The target was adenylate isopentenyltransferase from Mesangiospermae.

Target sequence: MITTTRRHQQHQKKKKQKIVVIMGPTGSGKSKLSVDLATRFFPSEIINSDKIQVYRGLDITTNKIPMHDRRGVPHHLLGDFPPHSDLTPSAFRSAAASAISAVSSRRNLPLIVGGSNSFIYALAADRFNPASDVFHDTHPDPVCPDLRYDCCFLWVDVSMPVLNHTVSESNSAIRTGLRKAIGVPEFEPYFKKFHPGTNPKEDPVRMAVYEEAVRAIKENTCQLAERQVGKIMRLRNAGWDLRRLDATEVIRAAMKKESCVSDSGESWERQVVEPSVKIVKRFLEE

Starting minibinder sequence: GFSDEEKREVFEITLKLIAYIELAGGSSMDKRFDNLAKLVRRFARGSQEAYEELKFQEKLVDDL

A model of the two together, with the target as the first chain:
């Protein structure tokens, strides 16, 4: 029985299921690209691999793509899990594999999209050991070089100098977030503690607390992006064939005083979508 | 009530979550900032559940 089963599996071993995997740091445009591709490789369905966006609710940190932006493309594992559950990479591997099977049974192309490299690794690695940590900062375990699926990895890349410059030069959203946090009455004792009775418009102590918070936010933003890119590079350096899509110029142009929206859309189309379509078309023809 | 240390911890978590919302961007950014403020307000009113949710979301961001 066991020998027959192994021989049977080898003699009947088919081409691995083809999947497209879209990865990149938060803010790189992964969801936009996933929908752009899904509408071009009809029919396609999207499977979320962002460990934050799997949870139902959590309307604070989850940046789930709004229904109108989905353009009728089915999305799986997006808001599907109870909050406060600890969805492990192993549990994600099982859930995403089931979603891939269902999408494939409908003869639709599975598109995996998300920024959680631990989930992408857990899904795509042929062998996954939940006790190992291939992304550990100092003592990383070896990356599995073999893939469970026939994968087309698209890496939406934005250079760290551009990301750092963006954070350094744009304060409007940071100010909005802090003003909303300051407007929470329960936080006011912490802000008022540093400047009671002083000029509210130009209180030096309150300004110092605010400026330190802005500095910490900028530093944390840069560190988050660096960690995400570092994990992507670890997979690439271990032999995973990540096809780089350079969105640096598109992001840079969108942040300068670029007033022409059609130029931005044409730049995204030319620099990111068209190369992606070419890569995926070739991949599907293999 | 929460200790001064726990209140300081929540303030620092809030700054980190603001950083994540800023980095993630998107059309829902203002709504997410509003929801963060609501969660912190629940914490300030003594909600243990809000405290644990803040720590859970920080862990998710830290594990990116």
């Amino acid at each position: 029985m066991i020998t027959t089963t192994r021989r049977h599996q080898q003699h009947q071993k088919k081409k691995k299921q083809k999947i497209v995997v879209i990865m990149g740091p938060t803010g790189s445009g992964k969801s936009k690209l996933s929908v752009d591709l899904a509408t071009r490789f009809f029919p396609s369905e999207i499977i979320n691999s962002d460990k934050i966006q799997v949870y139902r609710g959590l309307d604070i940190t989850t940046n789930k793509i709004p229904m109108h932006d989905r353009r009728g493309v089915p999305h799986h594992l997006l808001g599907d899990f109870p909050p406060h559950s600890d969805l492990t990479p192993s549990a994600f591997r099982s859930a995403a594999a089931s979603a891939i099977s269902a999408v494939s049974s409908r003869r639709n192309l599975p598109l995996i999209v998300g920024g959680s490299n631990s989930f992408i690794y857990a899904l795509a690695a042929d062998r996954f050991n939940p006790a190992s940590d291939v992304f550990h900062d100092t003592h990383p375990d070896p990356v599995c070089p073999d893939l469970r699926y026939d994968c087309c990895f698209l890496w939406v890349d934005v250079s760290m100098p551009v990301l750092n410059h963006t954070v350094s030069e744009s304060n409007s959203a940071i100010r909005t977030g802090l003003r909303k946090a300051i407007g929470v009455p329960e936080f006011e004792p912490y802000f008022k503690k540093f400047h009671p009775g002083t000029n509210p418009k130009e209180d030096p102590v309150r300004m110092a607390v605010y400026e330190e918070a802005v500095r910490a936010i900028k530093e944390n933003t840069c560190q988050l992006a660096e960690r995400q890119v570092g994990k992507i590079m670890r997979l690439r350096n271990a032999g995973w064939d990540l096809r780089r899509l350079d969105a640096t110029e598109v992001i840079r142009a969108a942040m300068k005083k670029e007033s022409c929206v059609s130029d931005s859309g044409e730049s995204w189309e030319r620099q990111v979508v068209e190369p992606s379509v070419k890569i995926v078309k070739r991949f599907l023809e293999e | 009530g929460f200790s001064d240390e726990e209140k300081r911890e929540v303030f620092e978590i809030t700054l980190k979550l603001i950083a994540y919302i800023e980095l993630a961007g998107g059309s829902s950014m203002d709504k997410r900032f509003d929801n963060l403020a609501k969660l912190v307000r629940r914490f300030a009113r003594g909600s243990q559940e809000a405290y644990e949710e803040l720590k859970f979301q920080e862990k998710l961001v830290d594990d990116l």

All structures and effects on binding described here came from computational prediction, not from experiment.

## Variant 1

In the starting binder, the first template, phenylalanine 11 and isoleucine 21 were both changed to methionine. The pair was predicted to strengthen binding and was carried forward. Position 11 shifted from target Phe187 and Phe191 to Tyr190, while Met21 rested against target Ile60, which isoleucine had only grazed. Methionine's longer reach may have helped, but neither replacement was tested alone.

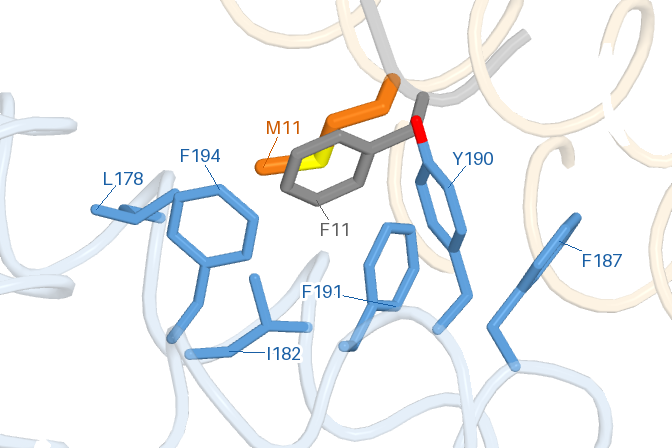
Phenylalanine 11 to methionine near target Phe187, Tyr190 and Phe191, with the old side chain gray, the new one orange and target residues blue. Throughout, dashed lines are the polar contacts of just the one model drawn; only those that persist from model to model count as bonds in the text.

## Variant 2

Changing lysine 16 to asparagine, methionine 21 to isoleucine and arginine 32 to leucine was predicted to be neutral, so the template stood. Binder Asn16 gained a hydrogen bond to target Asn220, but position 32 lost one to target Asn63, and positions 21 and 32 both drew back from target Ile60. Gains and losses may have cancelled.

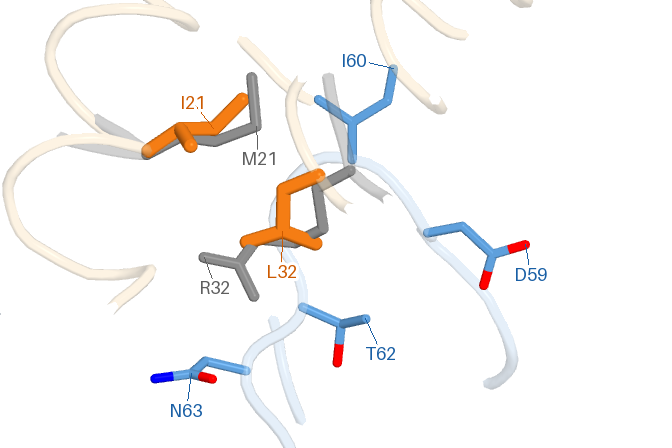
Arginine 32 to leucine and methionine 21 to isoleucine, beside target Asp59, Ile60 and Asn63.

## Variant 3

This variant changed glutamate 22 to alanine, arginine 41 to lysine and aspartate 63 to glycine. It ranked lower and was discarded. Ala22 still met target Ile174 but lost the hydrogen bond to target Ser170 and contact with Met255. Gly63 kept only a backbone hydrogen bond to target Lys51, while Lys41 preserved contact with target Val184. The two truncations were the likelier causes.

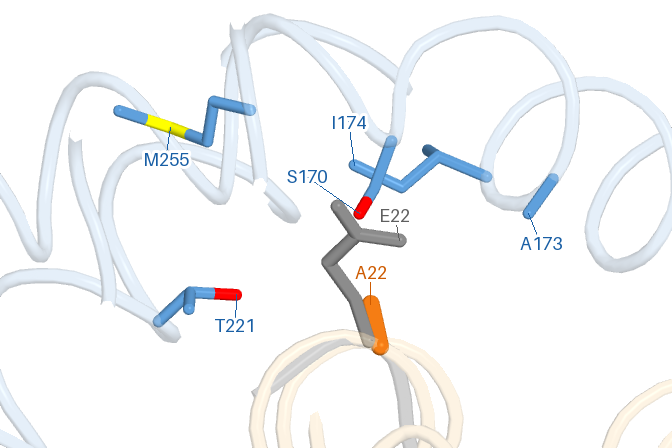
Glutamate 22 to alanine, with target Ser170, Ile174 and Met255.

## Variant 4

Tyrosine 20 to phenylalanine, aspartate 30 to leucine and glutamine 57 to leucine left predicted binding about the same and were not kept. Phe20 lost target Thr61 but still lay against Thr26 and Ile52, suggesting that the ring did most of tyrosine's work. Leu57 touched target Thr61 without glutamine's hydrogen bonds, which appeared dispensable.

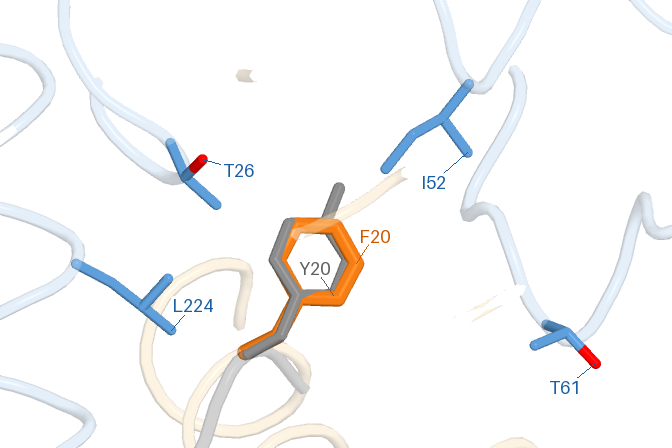
Tyrosine 20 to phenylalanine, among target Thr26, Ile52 and Thr61.

## Variant 5

With methionine 11 changed to lysine and glutamate 53 to glutamine, the design ranked level with the template, which was retained. Lys11 met target Phe187 and Tyr190, plausibly through the hydrocarbon part of its side chain. Gln53 gave up the hydrogen bond and packing with target His84 at no evident net cost.

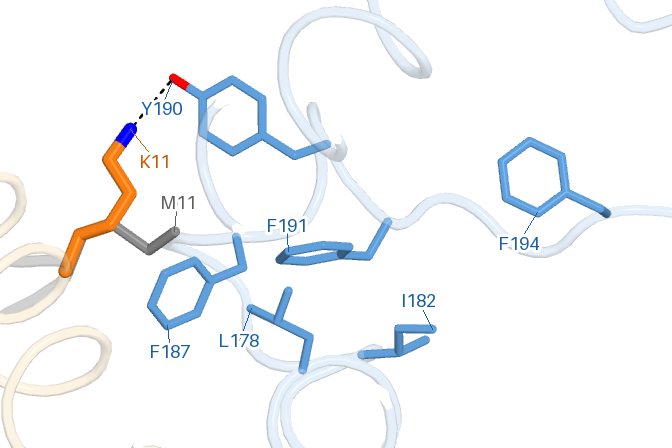
Methionine 11 to lysine, near target Phe187 and Tyr190.

## Variant 6

Leucine 15 was changed to glutamine, glutamate 22 to valine and methionine 29 to arginine. Predicted binding was stronger, and this became the template. Gln15 kept contact with target Ile217 and added Ala213. Val22 lost the hydrogen bond to target Ser170 but settled against Ala173 and Ile174, a nonpolar patch that may suit valine better than a charged group. Arg29, like methionine, only brushed target Ala173. The individual contributions were not separated.

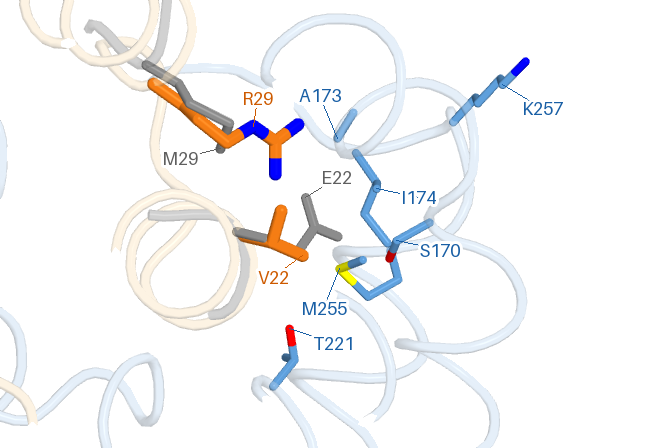
Glutamate 22 to valine and methionine 29 to arginine, with target Ser170, Ala173 and Ile174.

## Variant 7

Isoleucine 18 to valine, together with leucine 64 to tryptophan, was predicted to weaken binding greatly and was rejected. The shorter Val18 lost target Gly177 and Leu178, keeping only Ile217. Trp64 added contacts, including hydrogen bonds to target Asp50 and Ser116. A gap at position 18, a bulky ring crowded among polar residues, or both could have outweighed those additions.

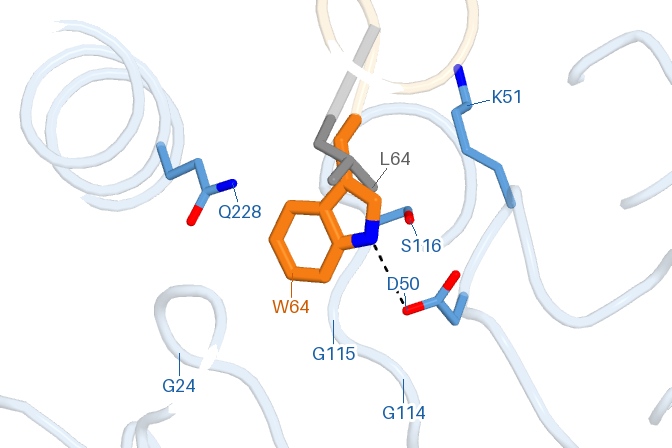
Leucine 64 to tryptophan, near target Asp50, Ser116 and Gln228.

## Variant 8

Aspartate 30 to tyrosine and valine 61 to leucine were jointly predicted to be neutral and were not adopted. Previously marginal, position 30 now reached target Thr176 and hydrogen-bonded to Glu258. Leu61, however, sat more loosely against target Leu224 than valine had, perhaps offsetting that gain.

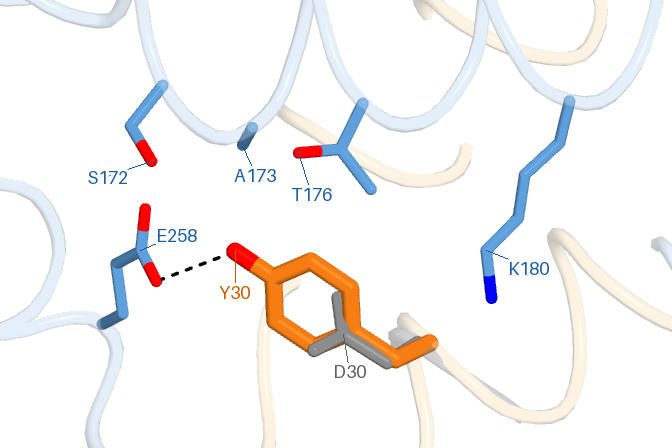
Aspartate 30 to tyrosine, with target Thr176, Lys180 and Glu258.

## Variant 9

Changing tyrosine 20 to glutamine and leucine 36 to tryptophan gave a design that ranked far lower and was dropped. Tyrosine had fitted against target Thr26, Ile52 and Thr61, whereas glutamine scarcely reached the surface. Since phenylalanine had been tolerated, loss of the ring was a plausible cause. Trp36 kept target Ile60 and added Ala181, but its bulk may also have contributed.

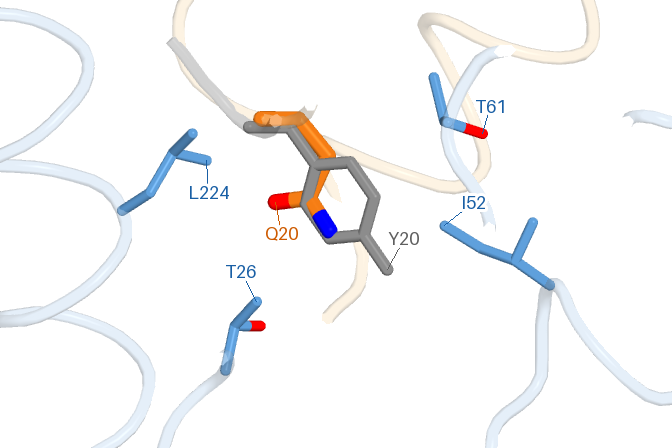
Tyrosine 20 to glutamine, among target Thr26, Ile52 and Thr61.

## Variant 10

Valine 22 to leucine, asparagine 35 to tyrosine and phenylalanine 56 to leucine made little difference to predicted binding, and the template stayed. Leu22 exchanged target Ala173 for Ser170, Thr221 and Met255, and position 35 moved from target Ile60 to Thr61. Leu56 kept target His84 but lost Tyr55 and Leu58, a loss that the wider reach of Leu22 may have balanced.

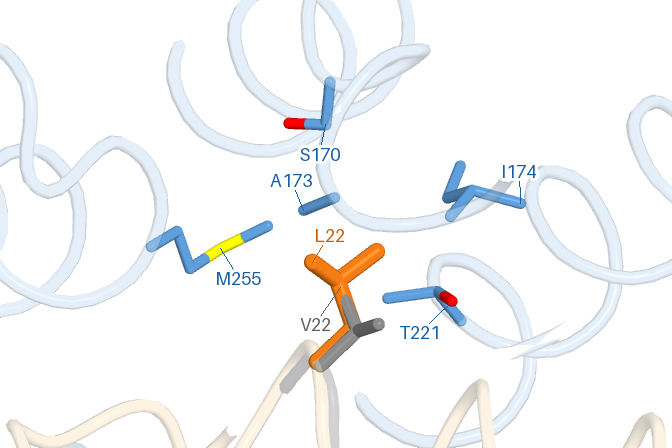
Valine 22 to leucine, beside target Ser170, Ile174, Thr221 and Met255.

## Variant 11

Alanine 24 was changed to serine and glutamine 57 to valine. The variant ranked about the same and was set aside. Position 24 remained at the fringe of target Thr26 and Gly27. Val57 lay against target Ile60 and Thr61, again suggesting that glutamine's hydrogen bonds were not essential.

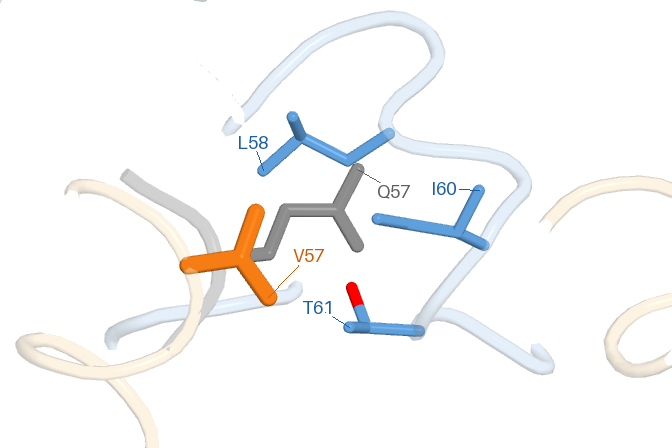
Glutamine 57 to valine, with target Leu58, Ile60 and Thr61.

## Variant 12

The combination of methionine 11 to phenylalanine, arginine 29 to methionine and glutamine 57 to leucine was predicted to be neutral, leaving the template in place. In this template, Met11 contacted target Phe187 and Phe191; Phe11 traded the former for target Ile182, Val209 and Ala213. Met29 engaged target Ala173, while Leu57 lost the hydrogen bonds to target Thr61. Extra nonpolar contact brought no net advantage.

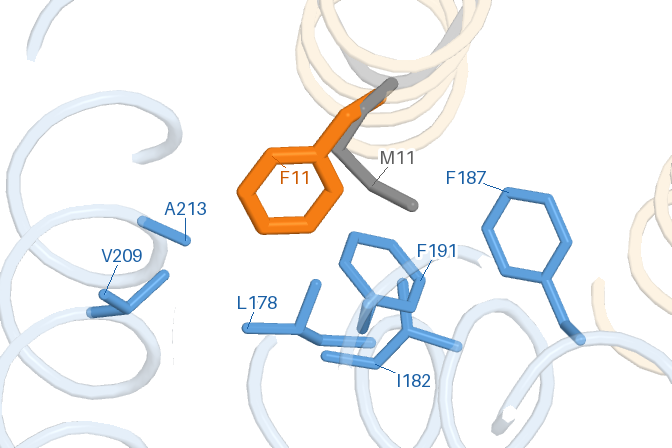
Methionine 11 to phenylalanine, near target Ile182, Phe191, Val209 and Ala213.

## Variant 13

Leucine 36 to lysine with glutamate 53 to aspartate was predicted to be deleterious and was not kept. The positions retained their respective target partners, Ile60 and His84, so their contacts did not explain the result. Placing a charge against nonpolar Ile60 may have been costly, and hydrogen bonds to target Asn63 and the Thr61 backbone disappeared elsewhere.

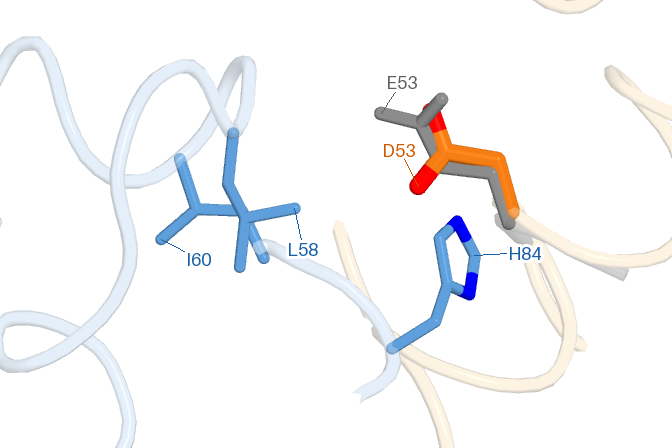
Glutamate 53 to aspartate, with target Leu58, Ile60 and His84.

## Variant 14

After methionine 11 was changed to phenylalanine and phenylalanine 33 to methionine, predicted binding was essentially unchanged, and the template was retained. Phe11 again reached target Ile182, Val209 and Ala213, now leaving both Phe187 and Phe191. Met33 kept target Gly177 but lost Thr176. Both sites seemed to accept either hydrophobic side chain.

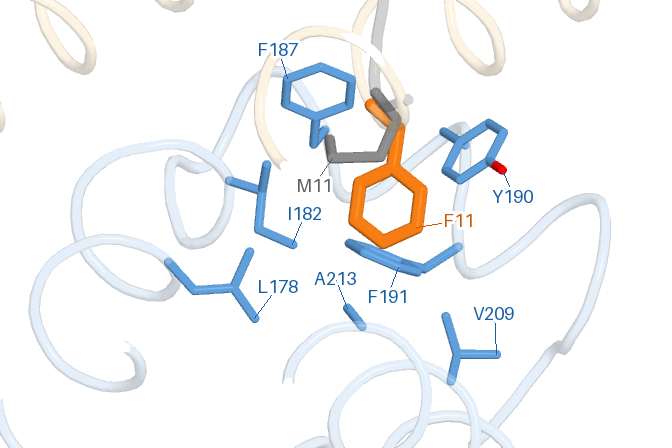
Methionine 11 to phenylalanine, among target Ile182, Phe187, Val209 and Ala213.

## Variant 15

Aspartate 30 to glutamate, leucine 60 to lysine and aspartate 63 to methionine gave weaker predicted binding and were discarded. Glu30 and Lys60 formed salt bridges with target Lys180 and Asp86, respectively. Target Lys51, however, lost its contact with binder position 60 and its salt bridge to position 63, although Met63 made backbone hydrogen bonds. The new charge pairs apparently did not compensate.

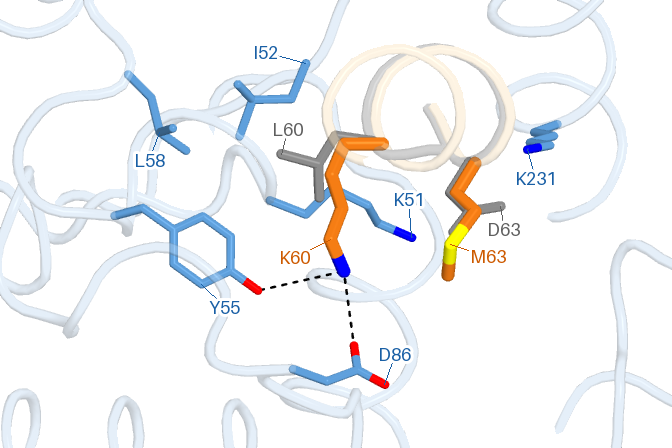
Leucine 60 to lysine and aspartate 63 to methionine, near target Lys51, Tyr55 and Asp86.

## Variant 16

Arginine 29 and aspartate 34 were each changed to tyrosine, and phenylalanine 56 to leucine. The design ranked far lower and was rejected. Tyr29 engaged target Ala173, but Tyr34 lost the salt bridge to target Lys180, and Leu56 largely withdrew from target Tyr55, Leu58 and His84. Because Leu56 had been tolerated in variant 10, the missing salt bridge was the leading suspect, though it was not isolated.

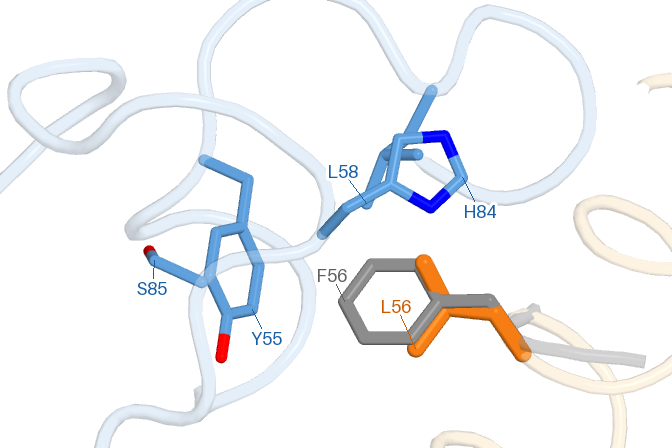
Phenylalanine 56 to leucine, beside target Tyr55, Leu58 and His84.

## The resulting design

Variant 6 was the best overall and ranked far higher than the starting binder. It carried the replacements that introduced Met11, Gln15, Met21, Val22 and Arg29, and its interface was predicted with confidence.

Final sequence: GFSDEEKREVMEITQKLIAYMVLAGGSSRDKRFDNLAKLVRRFARGSQEAYEELKFQEKLVDDL

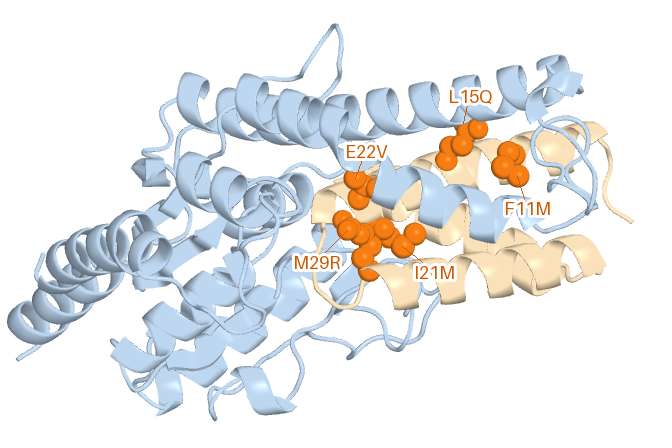
The final complex, with the target pale blue, the binder pale orange and the side chains that differ from the start as orange spheres.

The predictions favored a largely hydrophobic interface, although replacements always came in groups and each positional preference remained an inference. On the binder's first helix, they favored isoleucine at 18 against target Gly177, Leu178 and Ile217, an aromatic ring at 20 against target Thr26 and Ile52, and valine or leucine at 22 against target Ile174. Binder Leu23, never varied, lay against target Leu163 and Leu224. Nonpolar side chains also suited positions 21 and 36, which covered target Ile60, and position 60, beside target Ile52 and Tyr55. Aspartates at 34 and 63 complemented this packing by pairing with target Lys180 and Lys51.

Binder positions 11, 30 and 57 accepted varied chemistry. The predictions disfavored designs that shortened position 18, reduced 22 to alanine, removed the ring at 20, put lysine at 36 or 60, put tryptophan at 36 or 64, or gave up either of the paired aspartates, even when new contacts formed in exchange.